# A nanobody against a cyanovirin-N-like protein

The starting design is a 120-residue nanobody whose three binding loops (CDRs) rest against a cyanovirin-N-like protein from Dothideomycetes fungi.

Target sequence: MSFSKSSHTIALSSDSFLSAKCRTCGGEWQDSSVRLNDFLGNEDGAFQLGDRDFSLTAKDAAIEQTEDCCVLKACLRKRDGSWQEASVELDAFISNQDGELCL

Starting nanobody: QVQLQESGGGLVQPGGSLRLSCAASGSTSGLNVMGWYRQTPGNQRELVATISNVGLINYADSLKGRFTISRENAENTVYLQMNSLKPEDTAIYYCKYVGFLSARGIDDYWGQGTQVTVSS

Predicted structure:
Amino acid sequence: MSFSKSSHTIALSSDSFLSAKCRTCGGEWQDSSVRLNDFLGNEDGAFQLGDRDFSLTAKDAAIEQTEDCCVLKACLRKRDGSWQEASVELDAFISNQDGELCL
Amino acid sequence: QVQLQESGGGLVQPGGSLRLSCAASGSTSGLNVMGWYRQTPGNQRELVATISNVGLINYADSLKGRFTISRENAENTVYLQMNSLKPEDTAIYYCKYVGFLSARGIDDYWGQGTQVTVSS
């Protein structure tokens, strides 16, 4: 299970920093953040896990959260100069480990 | 250190099929992304397909439908099924492994490359 069910106050800032208050093993809440640009990139208009710096060629980046999932959405620039709406489910690869966001 | 063992390339006629494989060994990470890039002379490497061990898959738009990537997580082995091959698919195909370490970000590893030649 990923991070969103055990975290609250999930936010995106500066188009790249994901922050949340994450539950610890002791039942307390701890502030944690991770810089998405360190491991997400833009491959011709799609999010690419294992690349970098997606936000440099993105606009309208936002988090959409439901009860059980946390989706990053943005318009990403393609090589031909056009913009493509893209999304990626952050719960697929980000976890909460004792109050800390981890890959 | 991660080592990549590639196989499956060769010469095939137009319309044919090939299956590439790439096995990662050594100090592999829990979360990882593997896949293929290809390169023709005088050009940059271009994405073919990637797959993570948590099921995230990307394809180059022009190859979608003809190429299929899959993986065996227990063996850190990925496969690229290439169907309906055309002369323009002729290239060196490089396996790529991307690992993630919590403190150090991304670690990239490349295979030696596998020649695929589509010629009548």
């Amino acid at each position: 299970m990923s991070f969103s069910k055990s975290s609250h106050t999930i936010a995106l800032s500066s188009d790249s920093f994901l922050s949340a208050k994450c539950r610890t093993c002791g039942g307390e809440w701890q502030d944690s953040s991770v810089r998405l640009n360190d491991f997400l990139g833009n491959e011709d208009g799609a999010f690419q896990l294992g690349d970098r710096d997606f936000s440099l060629t993105a606009k309208d980046a936002a988090i959409e959260q439901t009860e059980d999932c946390c989706v990053l959405k943005a318009c990403l620039r393609k090589r031909d100069g056009s913009w493509q709406e893209a999304s990626v489910e952050l719960d697929a690869f980000i976890s909460n480990q004792d109050g800390e966001l981890c890959l | 250190q991660v080592q990549l063992q590639e196989s499956g390339g060769g010469l095939v006629q137009p319309g044919g099929s090939l299956r590439l494989s790439c096995a990662a060994s050594g100090s592999t990470s829990g979360l990882n992304v593997m896949g293929w890039y290809r390169q023709t002379p005088g050009n940059q490497r271009e994405l073919v397909a990637t797959i993570s061990n948590v099921g995230l898959i990307n394809y180059a738009d022009s190859l979608k439908g003809r190429f299929t990537i899959s993986r065996e997580n227990a063996e850190n082995t990925v496969y690229l099924q290439m169907n309906s091959l055309k002369p323009e698919d002729t290239a060196i195909y490089y396996c790529k492994y991307v690992g993630f370490l919590s403190a150090r970000g991304i670690d990239d590893y490349w295979g030696q490359g596998t020649q695929v030649t589509v010629s009548s």

Numbering is sequential along each chain, not by an antibody scheme. All structures here are computed, so every effect on binding is a prediction rather than a measurement.

In CDR1, Leu31 lies against target Phe93 and Leu103, and Val33 against target Leu49. In CDR2, Leu56 also meets Phe93, while Thr50 and Asn58 hydrogen-bond to target Gln48, and Asn58 to the target's Phe47 backbone. CDR3 sets Val98, Phe100 and Ile106 around target Gly50. In the framework, Leu47 touches target Glu43, and Asp61 forms a salt bridge with target Lys78, close to the target's like-charged Asp44.

Each design mutates the parent sequence, the best so far, and replaces it only if predicted to bind better.

## CDR3 and the surface around target Phe39

Of the starting design and its Gly105Leu, Ile106Leu variant, the better predicted binder is the variant, which becomes the parent sequence. Leu105 makes no lasting contact. Leu106 keeps target Phe39 and Gly50 but gives up Asp51 and Arg52, while binder Ala103 gains target Phe39 and Leu103. The loop may settle better on this nonpolar surface, though neither mutation alone can be credited.

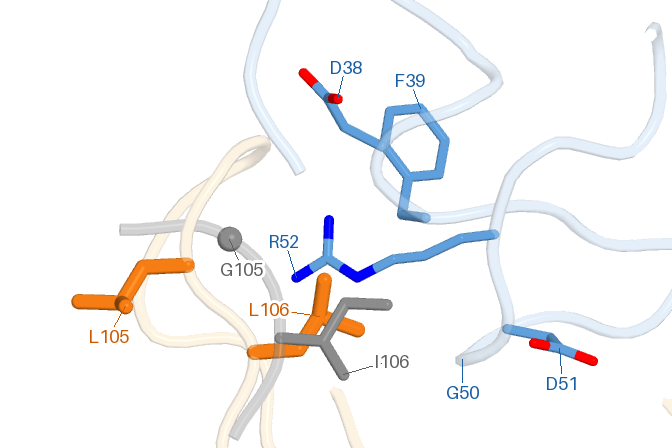
Ile106Leu and Gly105Leu near target Phe39, Gly50 and Arg52, with old side chains gray, new ones orange and target residues blue. These views use one predicted model apiece and draw its polar contacts as dashes; the text follows the consensus of the predictions, so the two can differ.

Modeling suggests that with Leu31Ile and Ala103Tyr, the binder loses much of its affinity. Ile31 keeps leucine's partners. Tyr103 stays on target Phe39 but trades target Leu103 for Val34, and binder Leu105 displaces Leu106 from Phe39 and Gly50. The bulky ring may push CDR3 out of register.

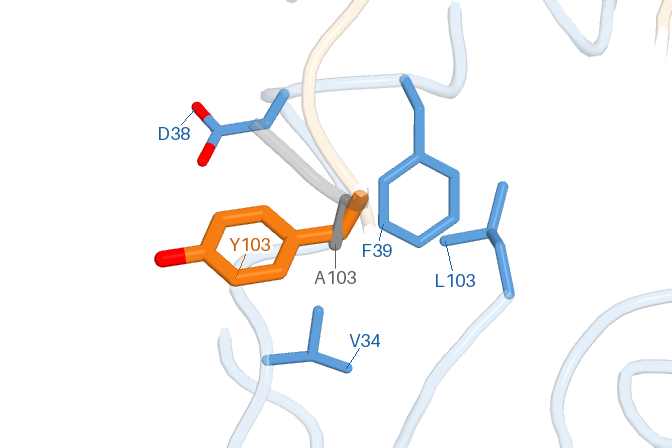
Ala103Tyr beside target Val34, Phe39 and Leu103.

## CDR2, CDR3 and the target's Gln48–Gly50 stretch

Where Leu56Pro and Asn58Asp are made, predicted affinity falls sharply. The variant cannot be placed reliably, so only the parent sequence offers clues. There, Leu56 touches target Leu49, Val88 and Phe93, and Asn58 bonds to target Gln48. Proline shortens that nonpolar reach, and aspartate lacks asparagine's hydrogen-bond donor.

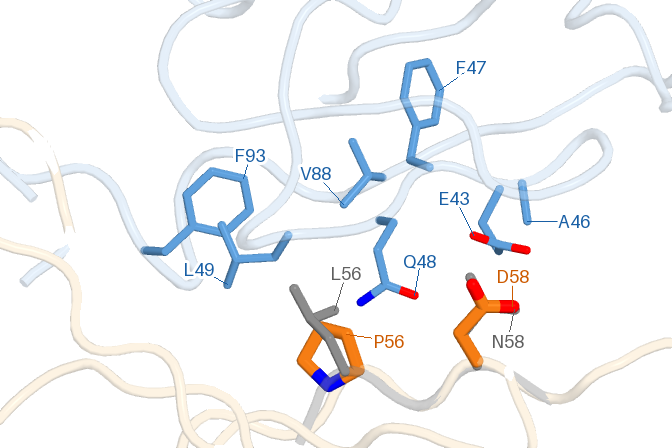
Asn58Asp and Leu56Pro, overlaid on the parent pose, near target Gln48, Leu49 and Phe93.

Between the parent sequence and the Leu56Thr, Phe100Thr, Ala103Gly variant, the parent is predicted to bind far better. No dependable pose emerges. All three mutations remove nonpolar surface, including the ring that spans target Phe39, Leu49, Gly50 and Leu103, which plausibly leaves too little to bury.

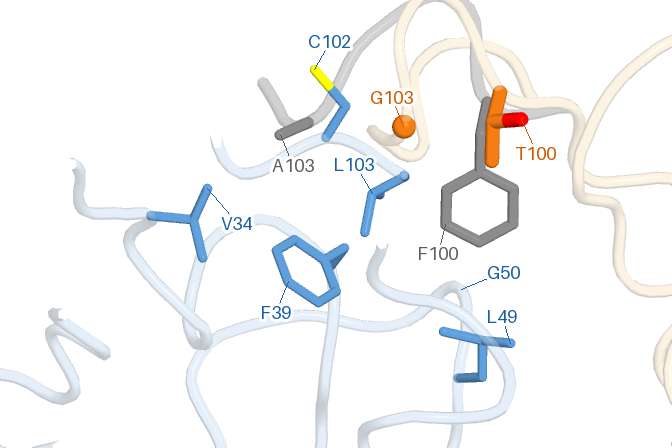
Phe100Thr and Ala103Gly, overlaid on the parent pose, near target Phe39, Leu49 and Leu103.

With Val33Ala and Leu106His, the models suggest a large loss of affinity and leave the pose uncertain. Alanine may fall short of target Leu49, and histidine brings a polar ring to where leucine covers target Phe39 and Gly50.

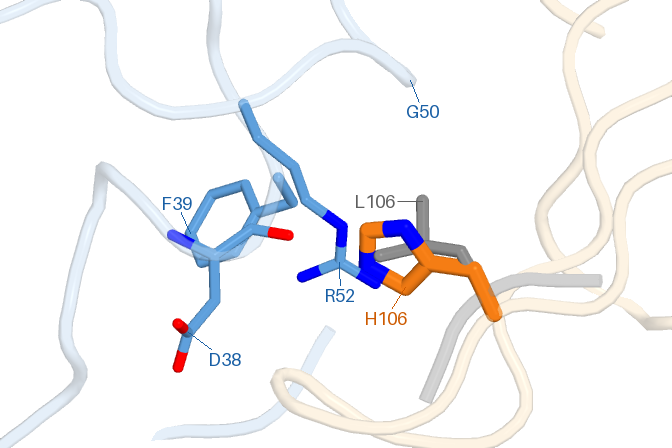
Leu106His beside target Phe39, Gly50 and Arg52.

When Asn58Tyr and Leu106Tyr are introduced, expected affinity drops steeply. Tyr58 leaves target Gln48 to touch Ala46 and bond to the Glu43 backbone. Tyr106 bonds to target Arg52 and the Gly50 backbone but leaves Phe39, and binder Val98 loses Gly50. New hydrogen bonds apparently do not repay the contacts surrendered.

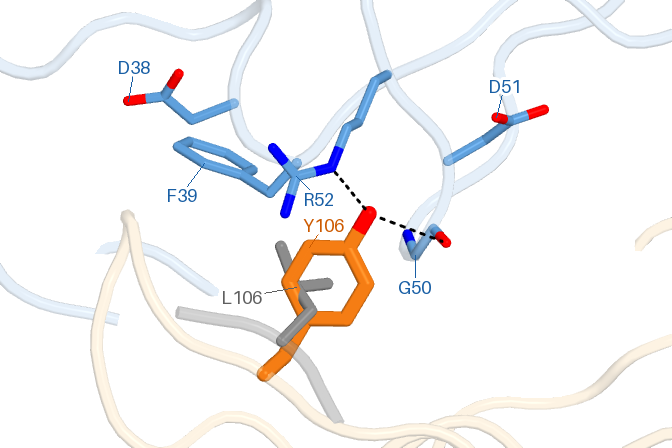
Leu106Tyr beside target Phe39, Gly50 and Arg52.

## The nonpolar patch at target Leu49 and Phe93

Against the Val33Tyr, Leu56Asp, Ala103Ser variant, the parent sequence is by far the better predicted binder. The variant's placement is unresolved. Tyrosine may crowd target Leu49, aspartate would bring charge into a nonpolar patch, and serine puts a hydroxyl beside target Phe39.

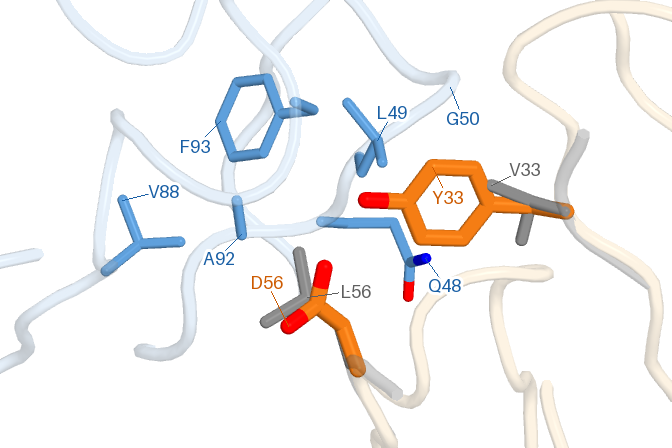
Leu56Asp and Val33Tyr, overlaid on the parent pose, near target Leu49, Val88 and Phe93.

Modeling indicates that Leu31Asp, Asn58His and Ser102Arg together cost a great deal of affinity. No trustworthy pose results. Burying aspartate against target Phe93 and Leu103 would be costly, and histidine may miss asparagine's bond to target Gln48. Ser102 only grazes Leu103, so arginine's role is unclear.

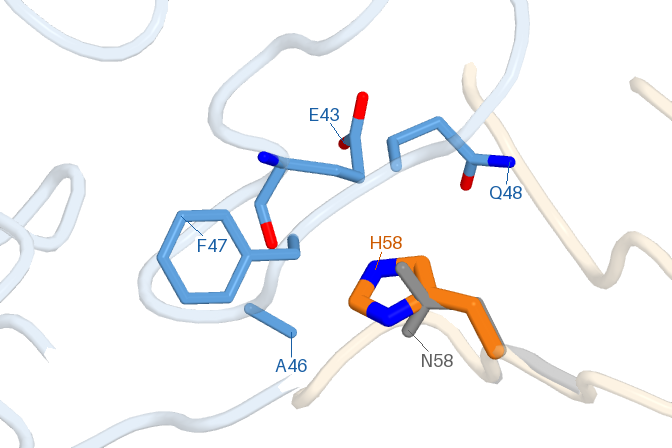
Asn58His, overlaid on the parent pose, near target Phe47 and Gln48.

With Leu31Ile, Asn58Asp and Phe100Leu, computed affinity plunges. Again the complex is ill defined. Positions 31 and 100 stay nonpolar but change shape, while Asp58 would add negative charge near target Glu43. Any of the three could contribute.

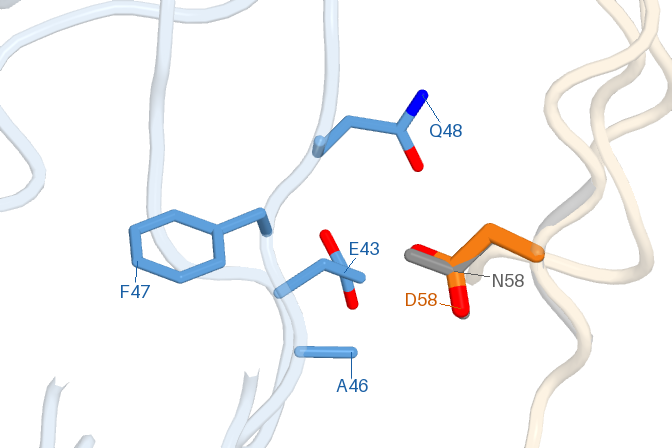
Asn58Asp, overlaid on the parent pose, near target Glu43 and Gln48.

Comparing the parent sequence with the Ser52Gln, Leu56Glu variant, the prediction strongly favors the parent. The variant finds no convincing position. Glutamate would have to shed water to sit against target Val88 and Phe93, and glutamine may be too long where serine just brushes target Leu49.

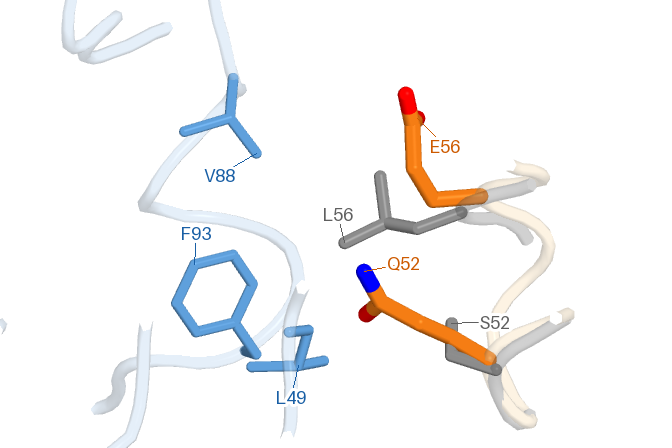
Leu56Glu and Ser52Gln, overlaid on the parent pose, near target Leu49, Val88 and Phe93.

Upon Leu56Gly, Val98Ser and Arg104Ile, the binder is modeled to lose much affinity. Its pose is doubtful. Glycine removes the side chain facing target Phe93, and serine offers target Gly50 less nonpolar cover. Arg104 has only marginal contact with target Asp38 and Arg52, so its part is hard to judge.

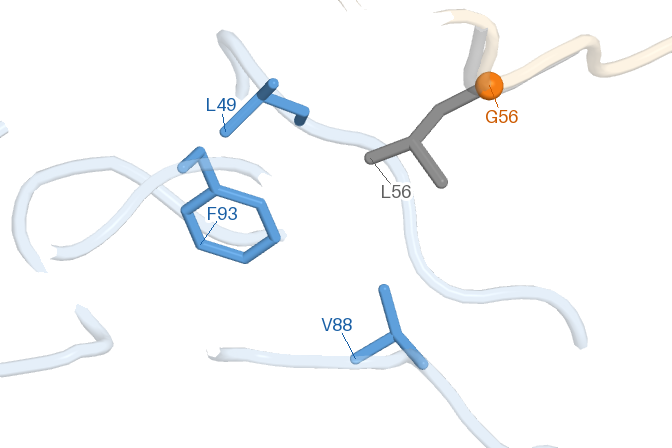
Leu56Gly, overlaid on the parent pose, near target Leu49, Val88 and Phe93.

Where Ser52Ala and Ser102Asn are made, predicted affinity climbs, and this design becomes the parent sequence. Like the serines before them, Ala52 only skims target Leu49 and Asn102 target Leu103. Binder Leu56 even loses Leu49, so the contacts do not explain the gain.

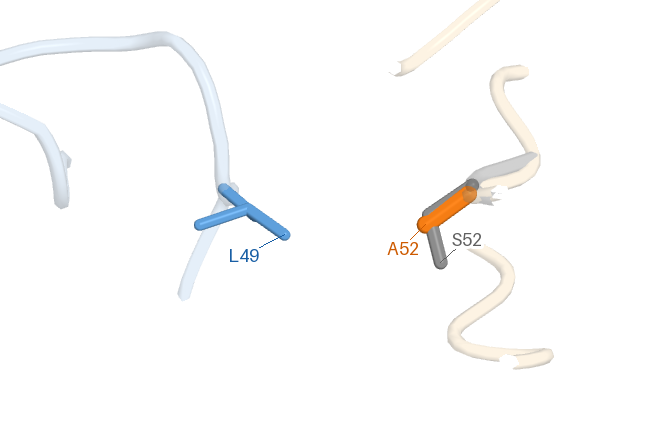
Ser52Ala beside target Leu49.

## Target Gln48 and the center of the CDR3 contact

Of the parent sequence and the Thr50Gly, Phe100Leu variant, the parent is the much stronger predicted binder. Binder Gly50 loses threonine's hydrogen bond and packing with target Gln48, and Leu100 retains only target Phe39. Binder Leu31 also leaves target Phe93, though Leu56 gains target Ala92. Both polar and nonpolar anchors seem weakened.

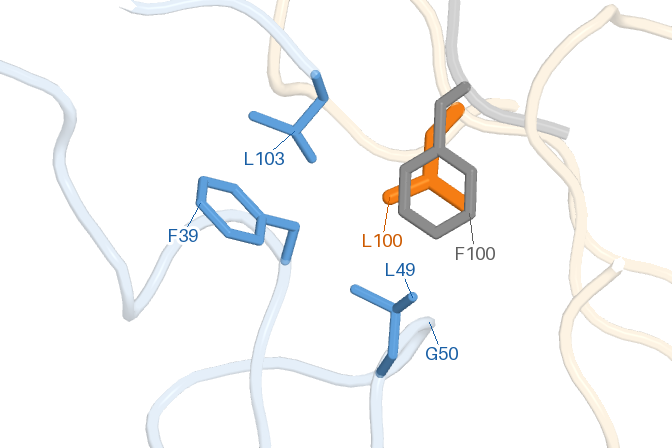
Phe100Leu among target Phe39, Leu49, Gly50 and Leu103.

Modeling suggests that Thr50Ser, Arg104Tyr and Leu106Asn greatly reduce affinity. The binder shifts, with Tyr104 meeting target Glu89 and Ala92, and Leu31 reaching target Leu49. Ser50 and Asn106 make no steady contact, so the holds of their predecessors on target Gln48, Phe39 and Gly50 are gone. Threonine's methyl group may matter alongside its hydroxyl.

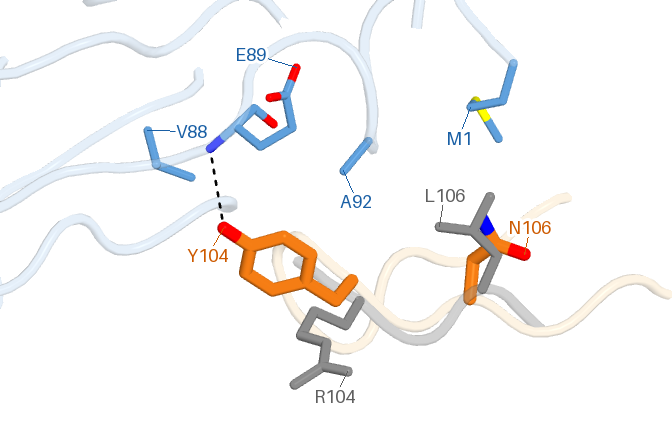
Arg104Tyr and Leu106Asn, with the old binder overlaid on the new pose, near target Glu89 and Ala92.

When Val98Phe and Phe100Leu are made, expected affinity falls a long way. Phe98 touches target Gly50 as valine does, finding no new partner. Leu100 keeps target Phe39 and Leu103 but loses Leu49 and Gly50, perhaps the more valuable side of its site.

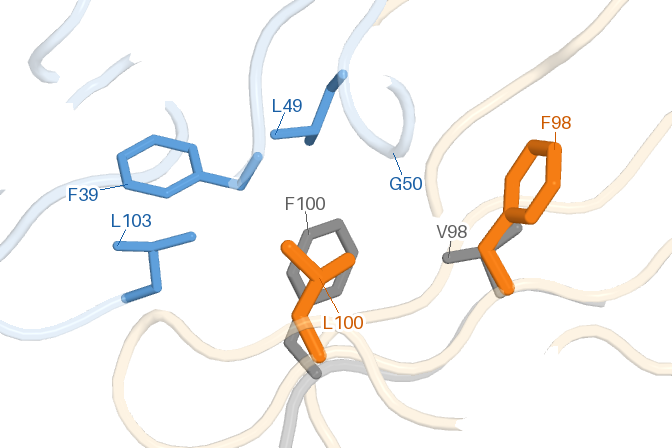
Phe100Leu and Val98Phe near target Phe39, Leu49, Gly50 and Leu103.

Between the parent sequence and the Phe100Ile, Leu101Pro, Asp107Tyr variant, the better predicted binder is the variant, and it is kept. Ile100 holds target Leu49 and Gly50 while releasing Phe39 and Leu103, the reverse of leucine in the previous design. Binder Leu31 gains Leu49, and Leu106 gains target Asp51. Positions 101 and 107 make no steady contact before or after, though proline may stiffen the loop. The three effects cannot be separated.

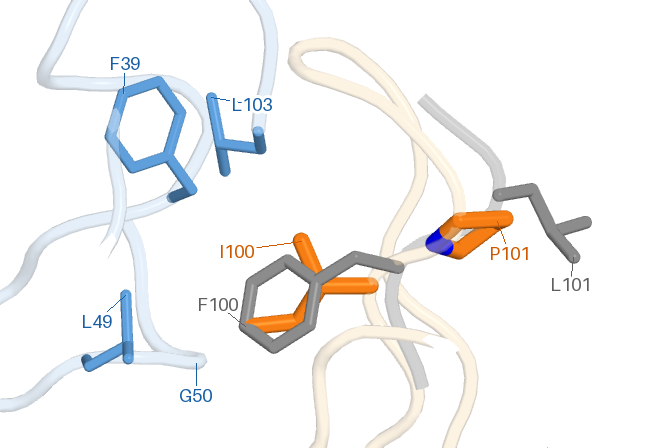
Phe100Ile and Leu101Pro near target Phe39, Leu49, Gly50 and Leu103.

## What this target wants from a binder

That last design is the best overall, with a confidently modeled interface and far better predicted binding than the start. It carries Ser52Ala, Phe100Ile, Leu101Pro, Ser102Asn, Gly105Leu, Ile106Leu and Asp107Tyr.

Final sequence: QVQLQESGGGLVQPGGSLRLSCAASGSTSGLNVMGWYRQTPGNQRELVATIANVGLINYADSLKGRFTISRENAENTVYLQMNSLKPEDTAIYYCKYVGIPNARLLYDYWGQGTQVTVSS

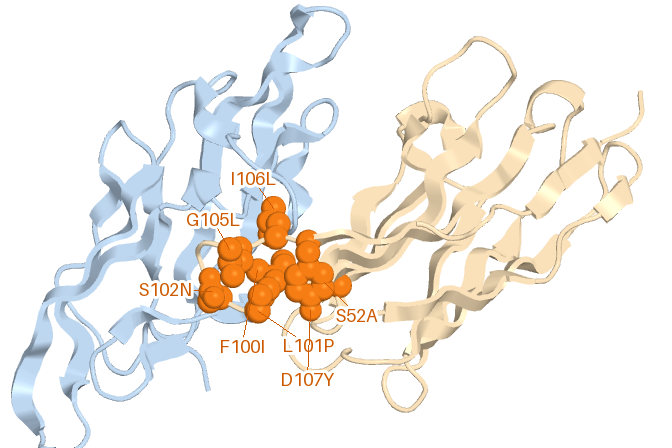
The final complex, with the target pale blue, the binder pale orange and side chains that differ from the start as orange spheres.

Because mutations always come in groups, each preference is an inference. The predictions favor medium-sized nonpolar side chains, namely Leu31, Val33 and Leu56, over the patch formed by target Leu49, Phe93 and Leu103. In CDR3 they favor Val98, Ile100 and Leu106 around target Gly50, with a small Ala103 against target Phe39. At position 100, reaching target Leu49 and Gly50 seems to matter more than size, since phenylalanine and isoleucine do so and leucine does not.

The favored polar anchors are binder Thr50 and Asn58, both hydrogen-bonded to target Gln48. The salt bridge from binder Asp61 to target Lys78 is present in the final design but untested.

The predictions argue against charge at binder positions 31, 56 and 58, against shrinking the side chains at 33, 50, 56 and 98, and against aromatic rings at 33, 58, 98, 103 and 106, even where those rings add hydrogen bonds.